# Side chains at the interface of a minibinder and ErpA

The target is ErpA, an iron-sulfur cluster insertion protein from Psychromonas ingrahamii.

Target sequence: MTSEVQVEVAMPIYFSDSAANKVKGLIAEEENPNMKLRVYVTGGGCSGFSYGFTFAETANEDDTKIENAGVTLLVDPMSLQYLVGGTVDYTNGLEGSRFFVNNPNATATCGCGSSFSM

Starting binder, 83 residues: GYRFLQLAARADDRNNVEFQYYVRRDGLSGKLTMTLTLDEDTGLLRVRWYVSNPEFTDIRRSLERVIREAKREARRLLARARQ

Folding the sequences together gives this model.
């Protein structure tokens, strides 16, 4: 008798419904089913690091992939360490529109919300 | 031609708005960043922009409508930032 151990693994990063639905709408508008959202971290900004967003049509071999609502979020291995426990989200309100990261583990953010420190 | 997908539109402070776009032309892609700065004395918006893909050499002609729309959105965002 053989049993397999199921290991519950927490998501390294969360991809919100709001962000996934925004990308889904863009995929439909562009008629580009291969379009994926990429989040990345670079040096710089007022707190030492910055989040950035772009699109990609293909994943790199070492990317982390998170799926929600049939939409894929990509994160490179270097950036992942700064994003673990955070949420990639999208806001469209009176203050403007953007993809952003809500990372409760970050120790500081710039007032603009695009920079952080650890 | 060039296609522009808005990634961000946000006031950075009382005088500055940043816009970011994913840009495609044929099989090429890149990122366009625009910063619009309000001159409080004249009320005019100064536009600075750059693209990440150096092969987008003729993009300026396609930017007129995008810049016009960005200026309109920037004024709304700055008005809210001042209230």
């Amino acid at each position: 008798m053989t049993s397999e151990v199921q290991v519950e693994v927490a998501m390294p990063i969360y991809f919100s419904d709001s962000a996934a639905n925004k990308v889904k709408g863009l995929i439909a508008e562009e008629e580009n089913p291969n379009m994926k959202l990429r989040v990345y971290v670079t040096g710089g900004g007022c707190s030492g690091f910055s989040y950035g967003f772009t699109f990609a049509e293909t994943a790199n071999e070492d990317d982390t992939k998170i799926e929600n609502a049939g939409v894929t979020l990509l994160v490179d291995p270097m950036s992942l360490q700064y994003l673990v426990g955070g949420t990639v989200d999208y806001t469209n309100g009176l203050e403007g529109s953007r993809f952003f990261v809500n990372n409760p583990n970050a120790t500081a953010t710039c007032g603009c919300g695009s920079s952080f420190s650890m | 031609g060039y296609r522009f997908l808005q990634l961000a539109a946000r006031a950075d402070d009382r005088n500055n708005v940043e816009f970011q776009y994913y840009v495609r032309r044929d099989g090429l892609s890149g990122k366009l960043t625009m910063t619009l700065t309000l001159d409080e004395d004249t009320g005019l918006l100064r536009v600075r922009w750059y693209v990440s893909n150096p092969e987008f050499t003729d993009i300026r002609r396609s930017l007129e409508r995008v810049i016009r729309e960005a200026k309109r959105e920037a004024r709304r965002l700055l008005a809210r930032a001042r209230q």

The site on ErpA includes a helix bearing Leu26, Glu29 and Glu30, strands bearing Phe55, Ser97 and Arg98, and loops around Leu94 and Cys112. The binder meets it with three strands and a helix. All structures and binding effects here are computed, not measured.

Each design makes one substitution in the reference, meaning the best binder so far. A substitution carries forward only when its design becomes the new reference.

## The binder's strands

Think of glutamine in place of Ala9 as a predicted downgrade to binding. Ala9, on the first strand, shares a backbone hydrogen bond with target Ser97. The variant cannot be placed reliably on ErpA, so crowding of this pairing is only a possible explanation.

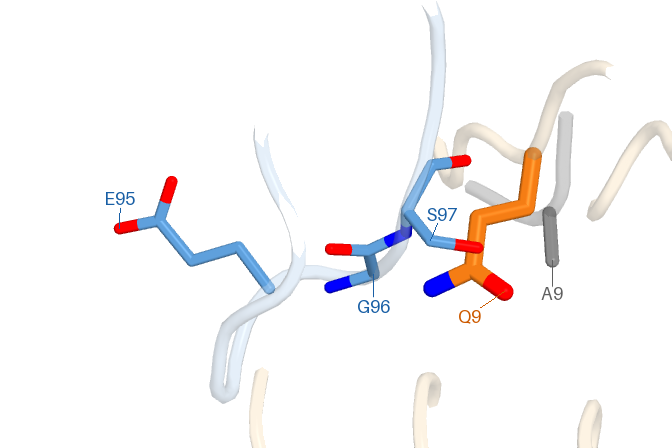
Glutamine (orange) in place of Ala9 (gray), overlaid on the reference pose, with target Glu95, Gly96 and Ser97 (blue). Only one of the repeated predictions is pictured each time, with dashes for its possible hydrogen bonds; some don't hold up in repeat predictions, and the text doesn't count them.

Judged against the reference, the design with valine in place of Lys31 has a firmer predicted hold. On the third strand, lysine hydrogen-bonds to target Tyr40 and the backbone of target Phe53. Valine only grazes target Phe53 and Thr54, while binder Arg24 gains a salt bridge to target Glu30. Valine's preference for strands may outweigh the lost bonds. This design becomes the reference.

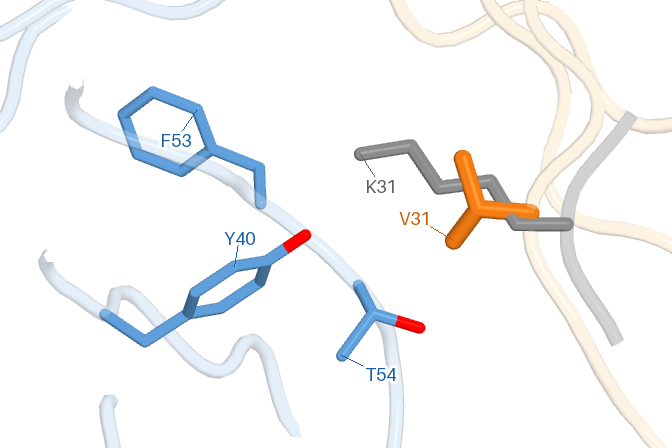
Valine in place of Lys31, with target Tyr40, Phe53 and Thr54.

With phenylalanine in place of Arg10, predicted affinity is gained. This first-strand arginine contacts target Cys112 and Arg98, bringing two positive charges together. Phenylalanine lies against target Gly96 and Arg98, plausibly supplying a broad surface without the repulsion, and binder Val31 settles against target Thr54. This design is the new reference.

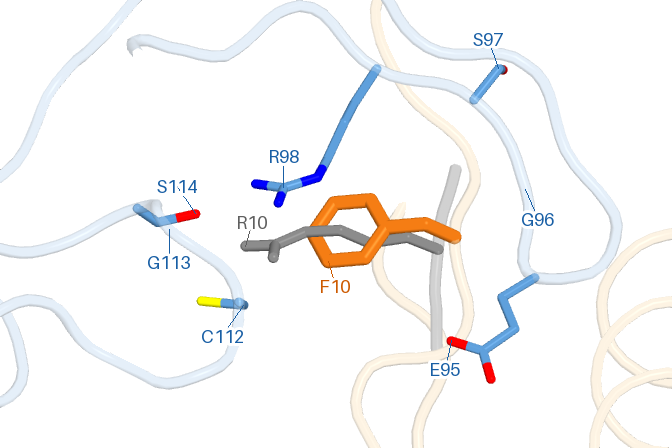
Phenylalanine in place of Arg10, with target Gly96, Arg98 and Cys112.

Against the reference, isoleucine in place of Arg24 likely ties on predicted binding. This second-strand position trades salt bridges with target Glu30 and Glu57 for packing against that same Glu30. Contacts elsewhere are both gained and lost, so the changes may offset each other. Arg24 stays.

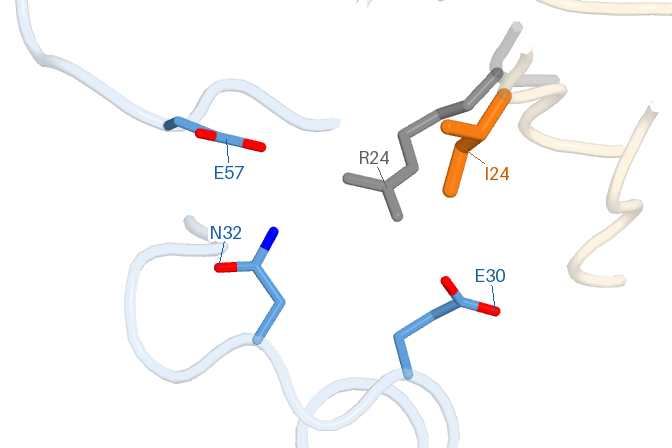
Isoleucine in place of Arg24, with target Glu30, Asn32 and Glu57.

## Around the target's helix and Phe55

Histidine in place of Leu5 greatly reduces predicted affinity. From the first strand, leucine rests against target Leu26, Glu29 and Glu30. Histidine keeps the first two contacts and hydrogen-bonds to target Glu29, but that bond seems a poor exchange for leucine's nonpolar packing.

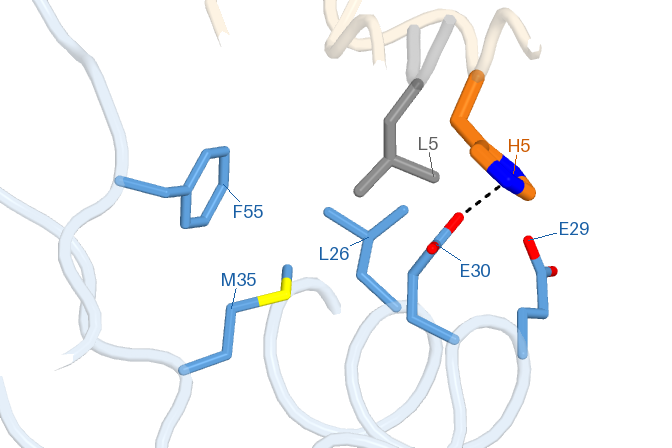
Histidine in place of Leu5, with target Leu26, Glu29 and Glu30.

With phenylalanine in place of Tyr22, interaction with the target is expected to be essentially unaffected. Either ring reaches from the second strand to target Phe55, suggesting that tyrosine's hydroxyl contributes little. The reference keeps Tyr22.

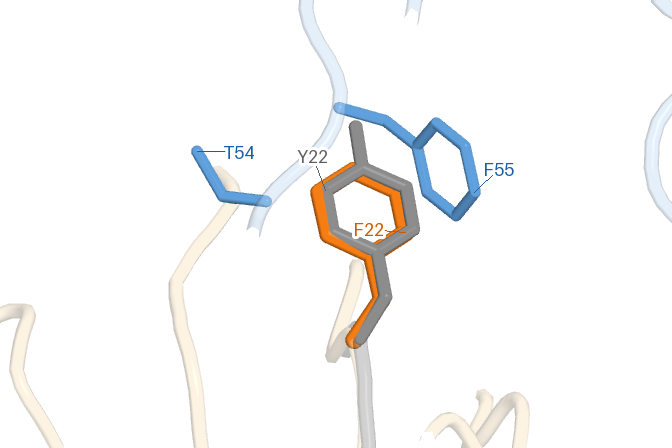
Phenylalanine in place of Tyr22, with target Thr54 and Phe55.

## The target's loops and Arg98

Think of aspartate in place of Phe10 as a large downgrade to predicted binding. The ring that covers target Gly96 and Arg98 is gone, and no dependable pose emerges. A negative charge might seem suited to arginine, but it apparently cannot replace that surface.

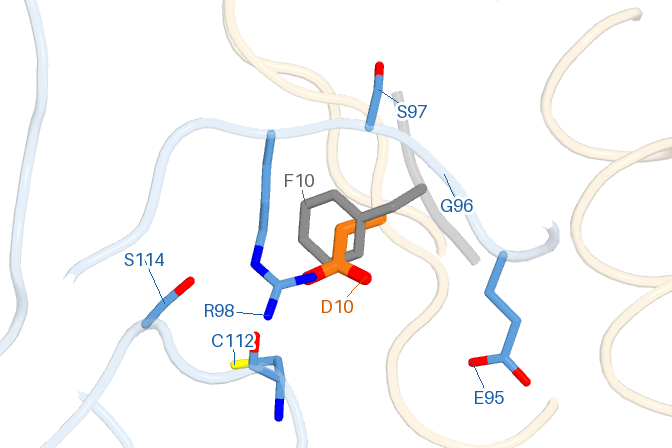
Aspartate in place of Phe10, with target Gly96, Arg98 and Cys112.

Compared with the reference, the modelled hold is firmer with threonine in place of Asp12. Aspartate hardly reaches target Cys112, whereas threonine packs against it. An uncharged, branched side chain may suit both the cysteine and the binder's first strand. This design becomes the reference.

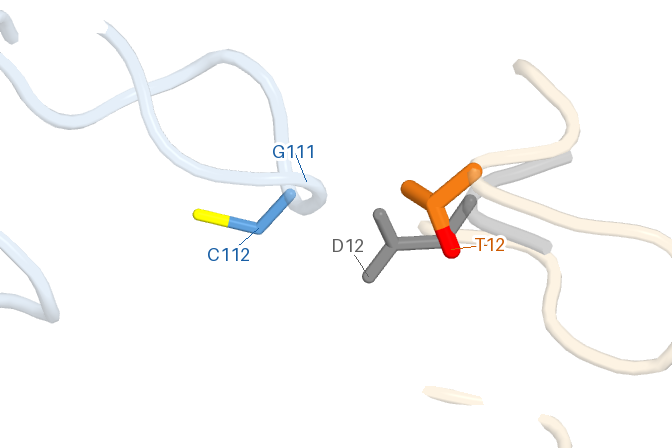
Threonine in place of Asp12, with target Gly111 and Cys112.

With alanine in place of Arg80, on the binder's helix, predicted affinity is neither gained nor lost. Most of the contact with target Leu94 disappears, while binder Leu77 picks up target Glu95. The lost packing may be minor or compensated. Arg80 stays.

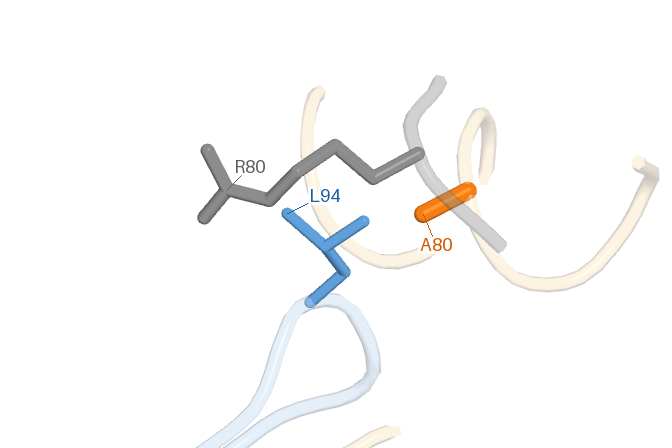
Alanine in place of Arg80, with target Leu94.

Against the reference, arginine in place of Phe10 likely loses on predicted binding. The reversion gives up packing on target Gly96 and returns a positive charge beside target Arg98, while binder Arg24 loses its salt bridge to target Glu30. This supports the earlier inference that a neutral ring fits better.

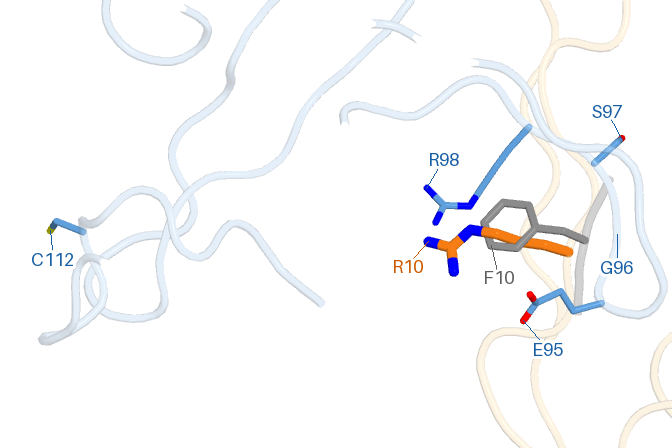
Arginine in place of Phe10, with target Gly96, Arg98 and Cys112.

## Nonpolar contacts at target Phe55 and Leu94

Valine in place of Leu7 reduces computed affinity. Both touch target Phe55 from the first strand, and valine adds contact with target Leu26 and a backbone hydrogen bond to target Tyr90. However, binder Phe10 leaves target Gly96, and binder Ala11 loses its backbone pairing with target Glu95. The shorter side chain may reseat the strand at a cost farther along.

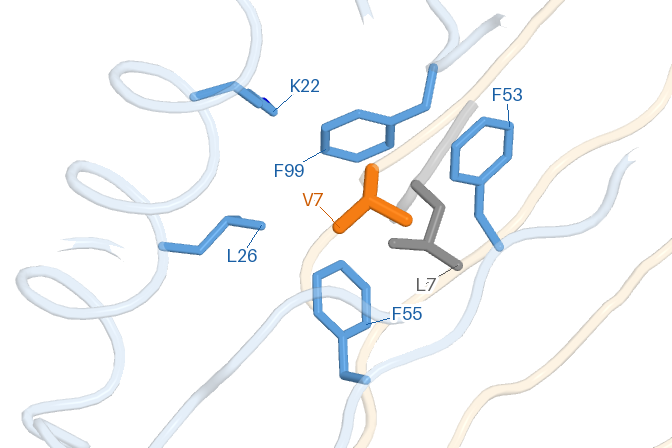
Valine in place of Leu7, with target Leu26, Phe55 and Phe99.

With leucine in place of Tyr22, interaction is predicted to be strongly disfavoured. Both residues meet target Phe55, so the contacts alone do not explain the drop. Since phenylalanine is tolerated here, a flat aromatic ring is probably what matters.

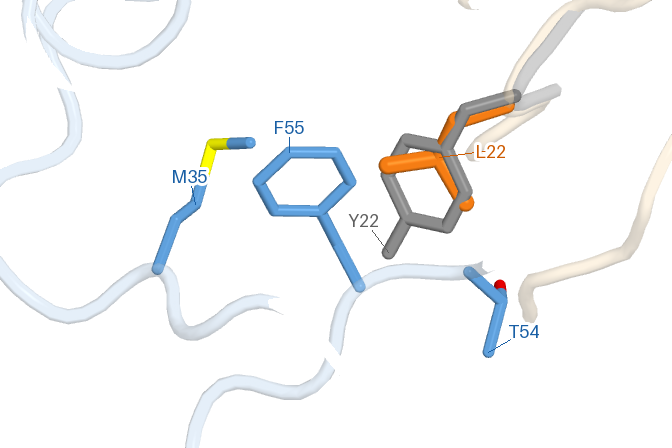
Leucine in place of Tyr22, with target Met35, Thr54 and Phe55.

Think of glutamine in place of Arg80 as neutral for predicted binding. Glutamine leans on target Leu94 as arginine does. Together with the alanine result, this suggests that the position needs neither charge nor length. The reference is unchanged.

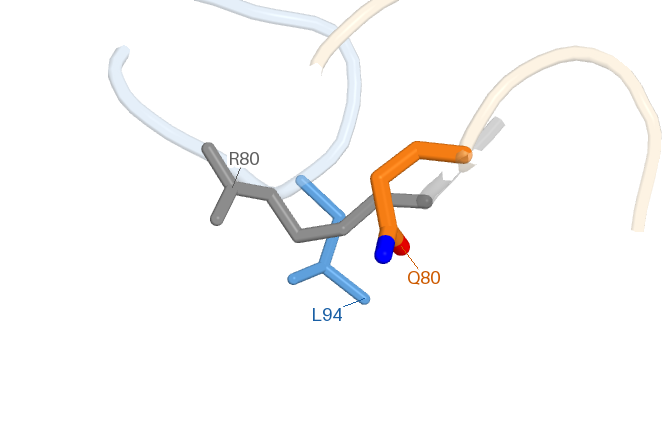
Glutamine in place of Arg80, with target Leu94.

## Along the binder's first strand

Judged against the reference, the predicted hold is far looser with aspartate in place of Leu5. Leucine contacts target Leu26, Glu29, Glu30 and Phe55. Aspartate keeps only the first and brings its negative charge near both glutamates, which probably repel it. The binder shifts, losing the contact of its Phe10 with target Gly96 and the pairing of its Ala11 with target Glu95.

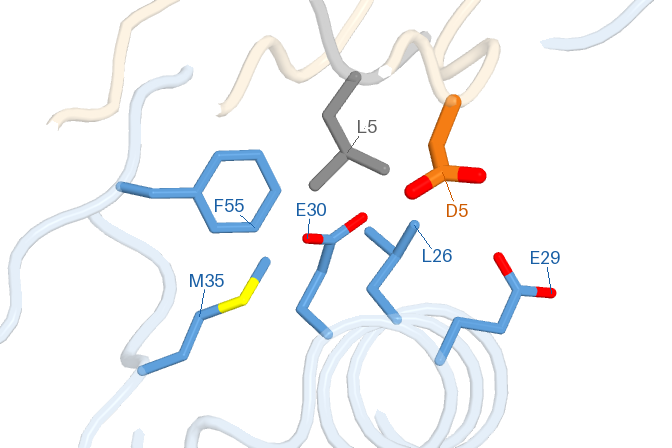
Aspartate in place of Leu5, with target Leu26, Glu29, Glu30 and Phe55.

As a result of serine in place of Phe10, much predicted affinity is lost. Where the ring presses on target Gly96 and Arg98, serine merely skims the target from Glu95 to Arg98. Avoiding a positive charge is apparently not enough without the bulk to cover this surface.

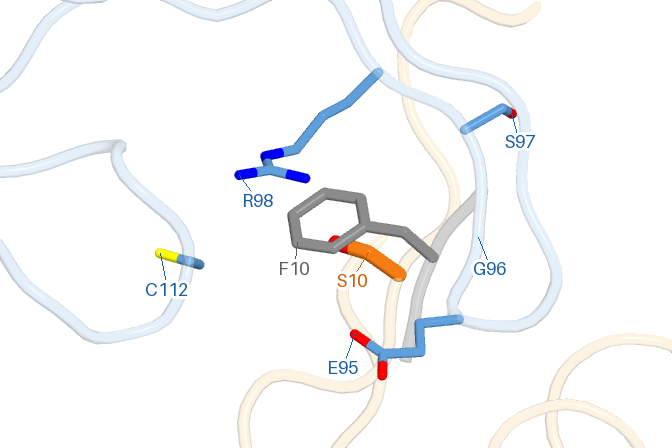
Serine in place of Phe10, with target Glu95, Gly96, Ser97 and Arg98.

Against the reference, asparagine in place of Leu5 likely loses on modelled binding. It still touches target Leu26 and replaces packing on target Glu29 and Glu30 with hydrogen bonds. The binder again shifts, giving up the same contacts with target Gly96 and Glu95. The penalty is milder than aspartate's, consistent with polarity costing something and negative charge costing more.

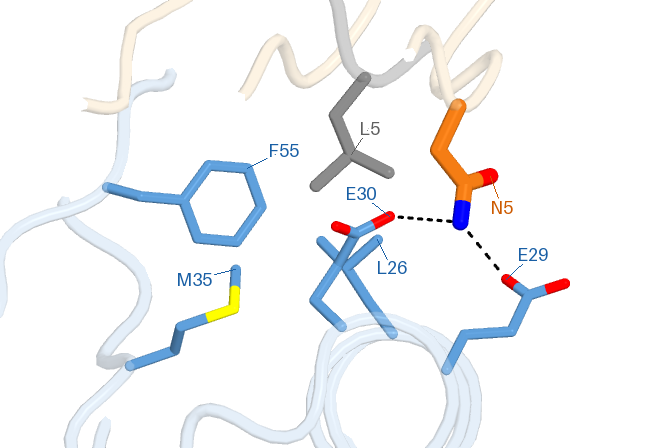
Asparagine in place of Leu5, with target Leu26, Glu29 and Glu30.

Leucine in place of Phe10 reduces predicted affinity. Leucine contacts target Glu95 and Gly96 but lacks the ring's packing on target Arg98. It fares better than serine or aspartate, suggesting that nonpolar bulk does part of the job and an aromatic face does more.

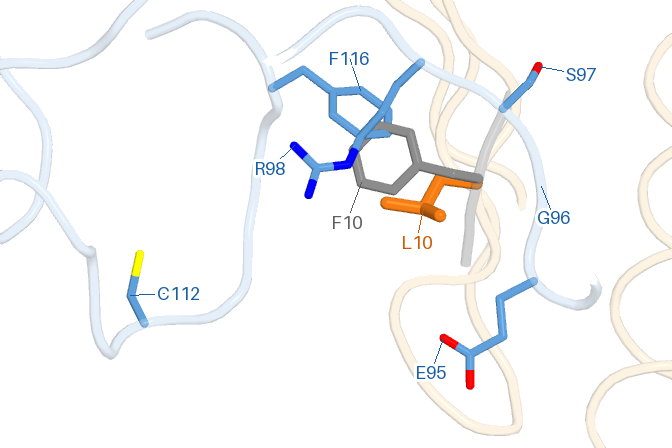
Leucine in place of Phe10, with target Glu95, Gly96 and Arg98.

With leucine in place of Ala8, interaction is expected to be strongly disfavoured. Both side chains sit against target Arg98, so the contacts offer no clear cause. There may be too little room for leucine beside the paired strands.

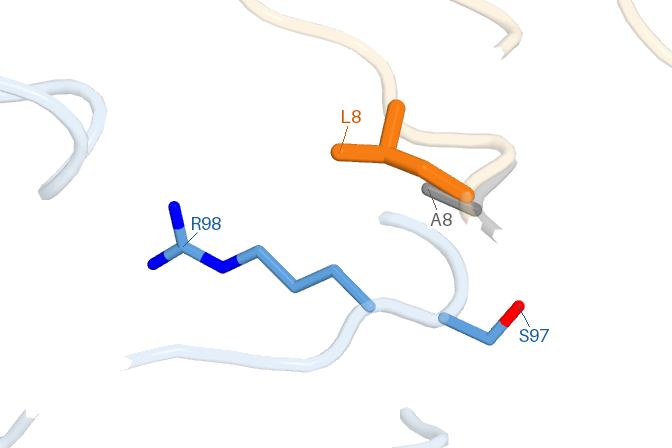
Leucine in place of Ala8, with target Ser97 and Arg98.

Think of glycine in place of Ala8 as a predicted upgrade to binding. Alanine's packing on target Arg98 fades to a light touch, but its neighbours gain. Binder Leu7 adds a backbone hydrogen bond to target Tyr90 and contact with target Phe99, while binder Phe10 reaches target Thr91. Removing the methyl group may let the strand settle closer, which also fits the leucine result. This design becomes the reference.

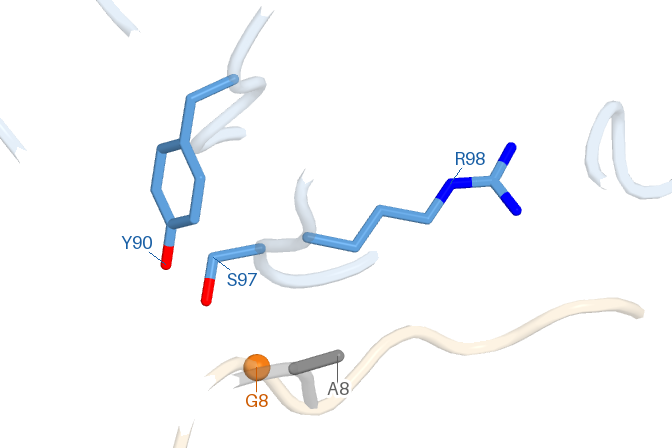
Glycine in place of Ala8, with target Tyr90, Ser97 and Arg98.

## The whole interface

The best design overall combines Gly8, Phe10, Thr12 and Val31. It is predicted to bind far better than the starting binder, and its interface is modelled with confidence.

Final sequence: GYRFLQLGAFATDRNNVEFQYYVRRDGLSGVLTMTLTLDEDTGLLRVRWYVSNPEFTDIRRSLERVIREAKREARRLLARARQ

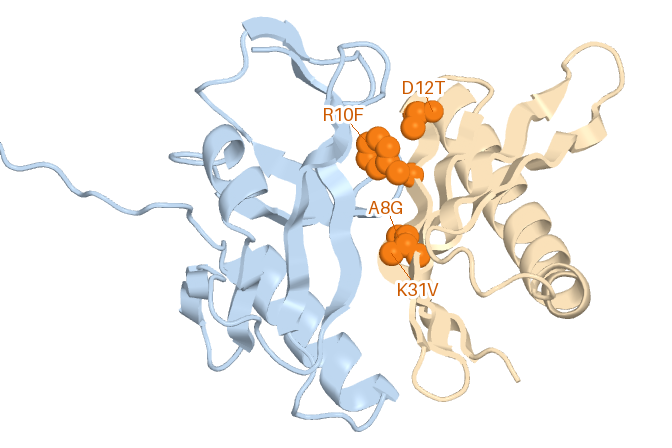
The final complex, with ErpA pale blue, the binder pale orange and side chains that differ from the start as orange spheres.

The predictions favour a binder whose first strand carries the interface, with Ala9 and Ala11 pairing through their backbones with target Ser97 and Glu95. Along that strand, they favour leucine at position 5 against the target's helix, leucine at 7 against target Phe55 and Phe99, glycine at 8, an aromatic ring at 10 over target Gly96 and Arg98, and threonine at 12 beside target Cys112. On the other strands, they favour an aromatic residue at 22 and valine over lysine at 31. Binder positions 24 and 80 tolerate the replacements tried.

The choices to avoid, on the same predictions, are polar or acidic residues at binder position 5, shortening to valine at 7, bulk at 8, glutamine at 9, small or charged residues at 10, and loss of the ring at 22.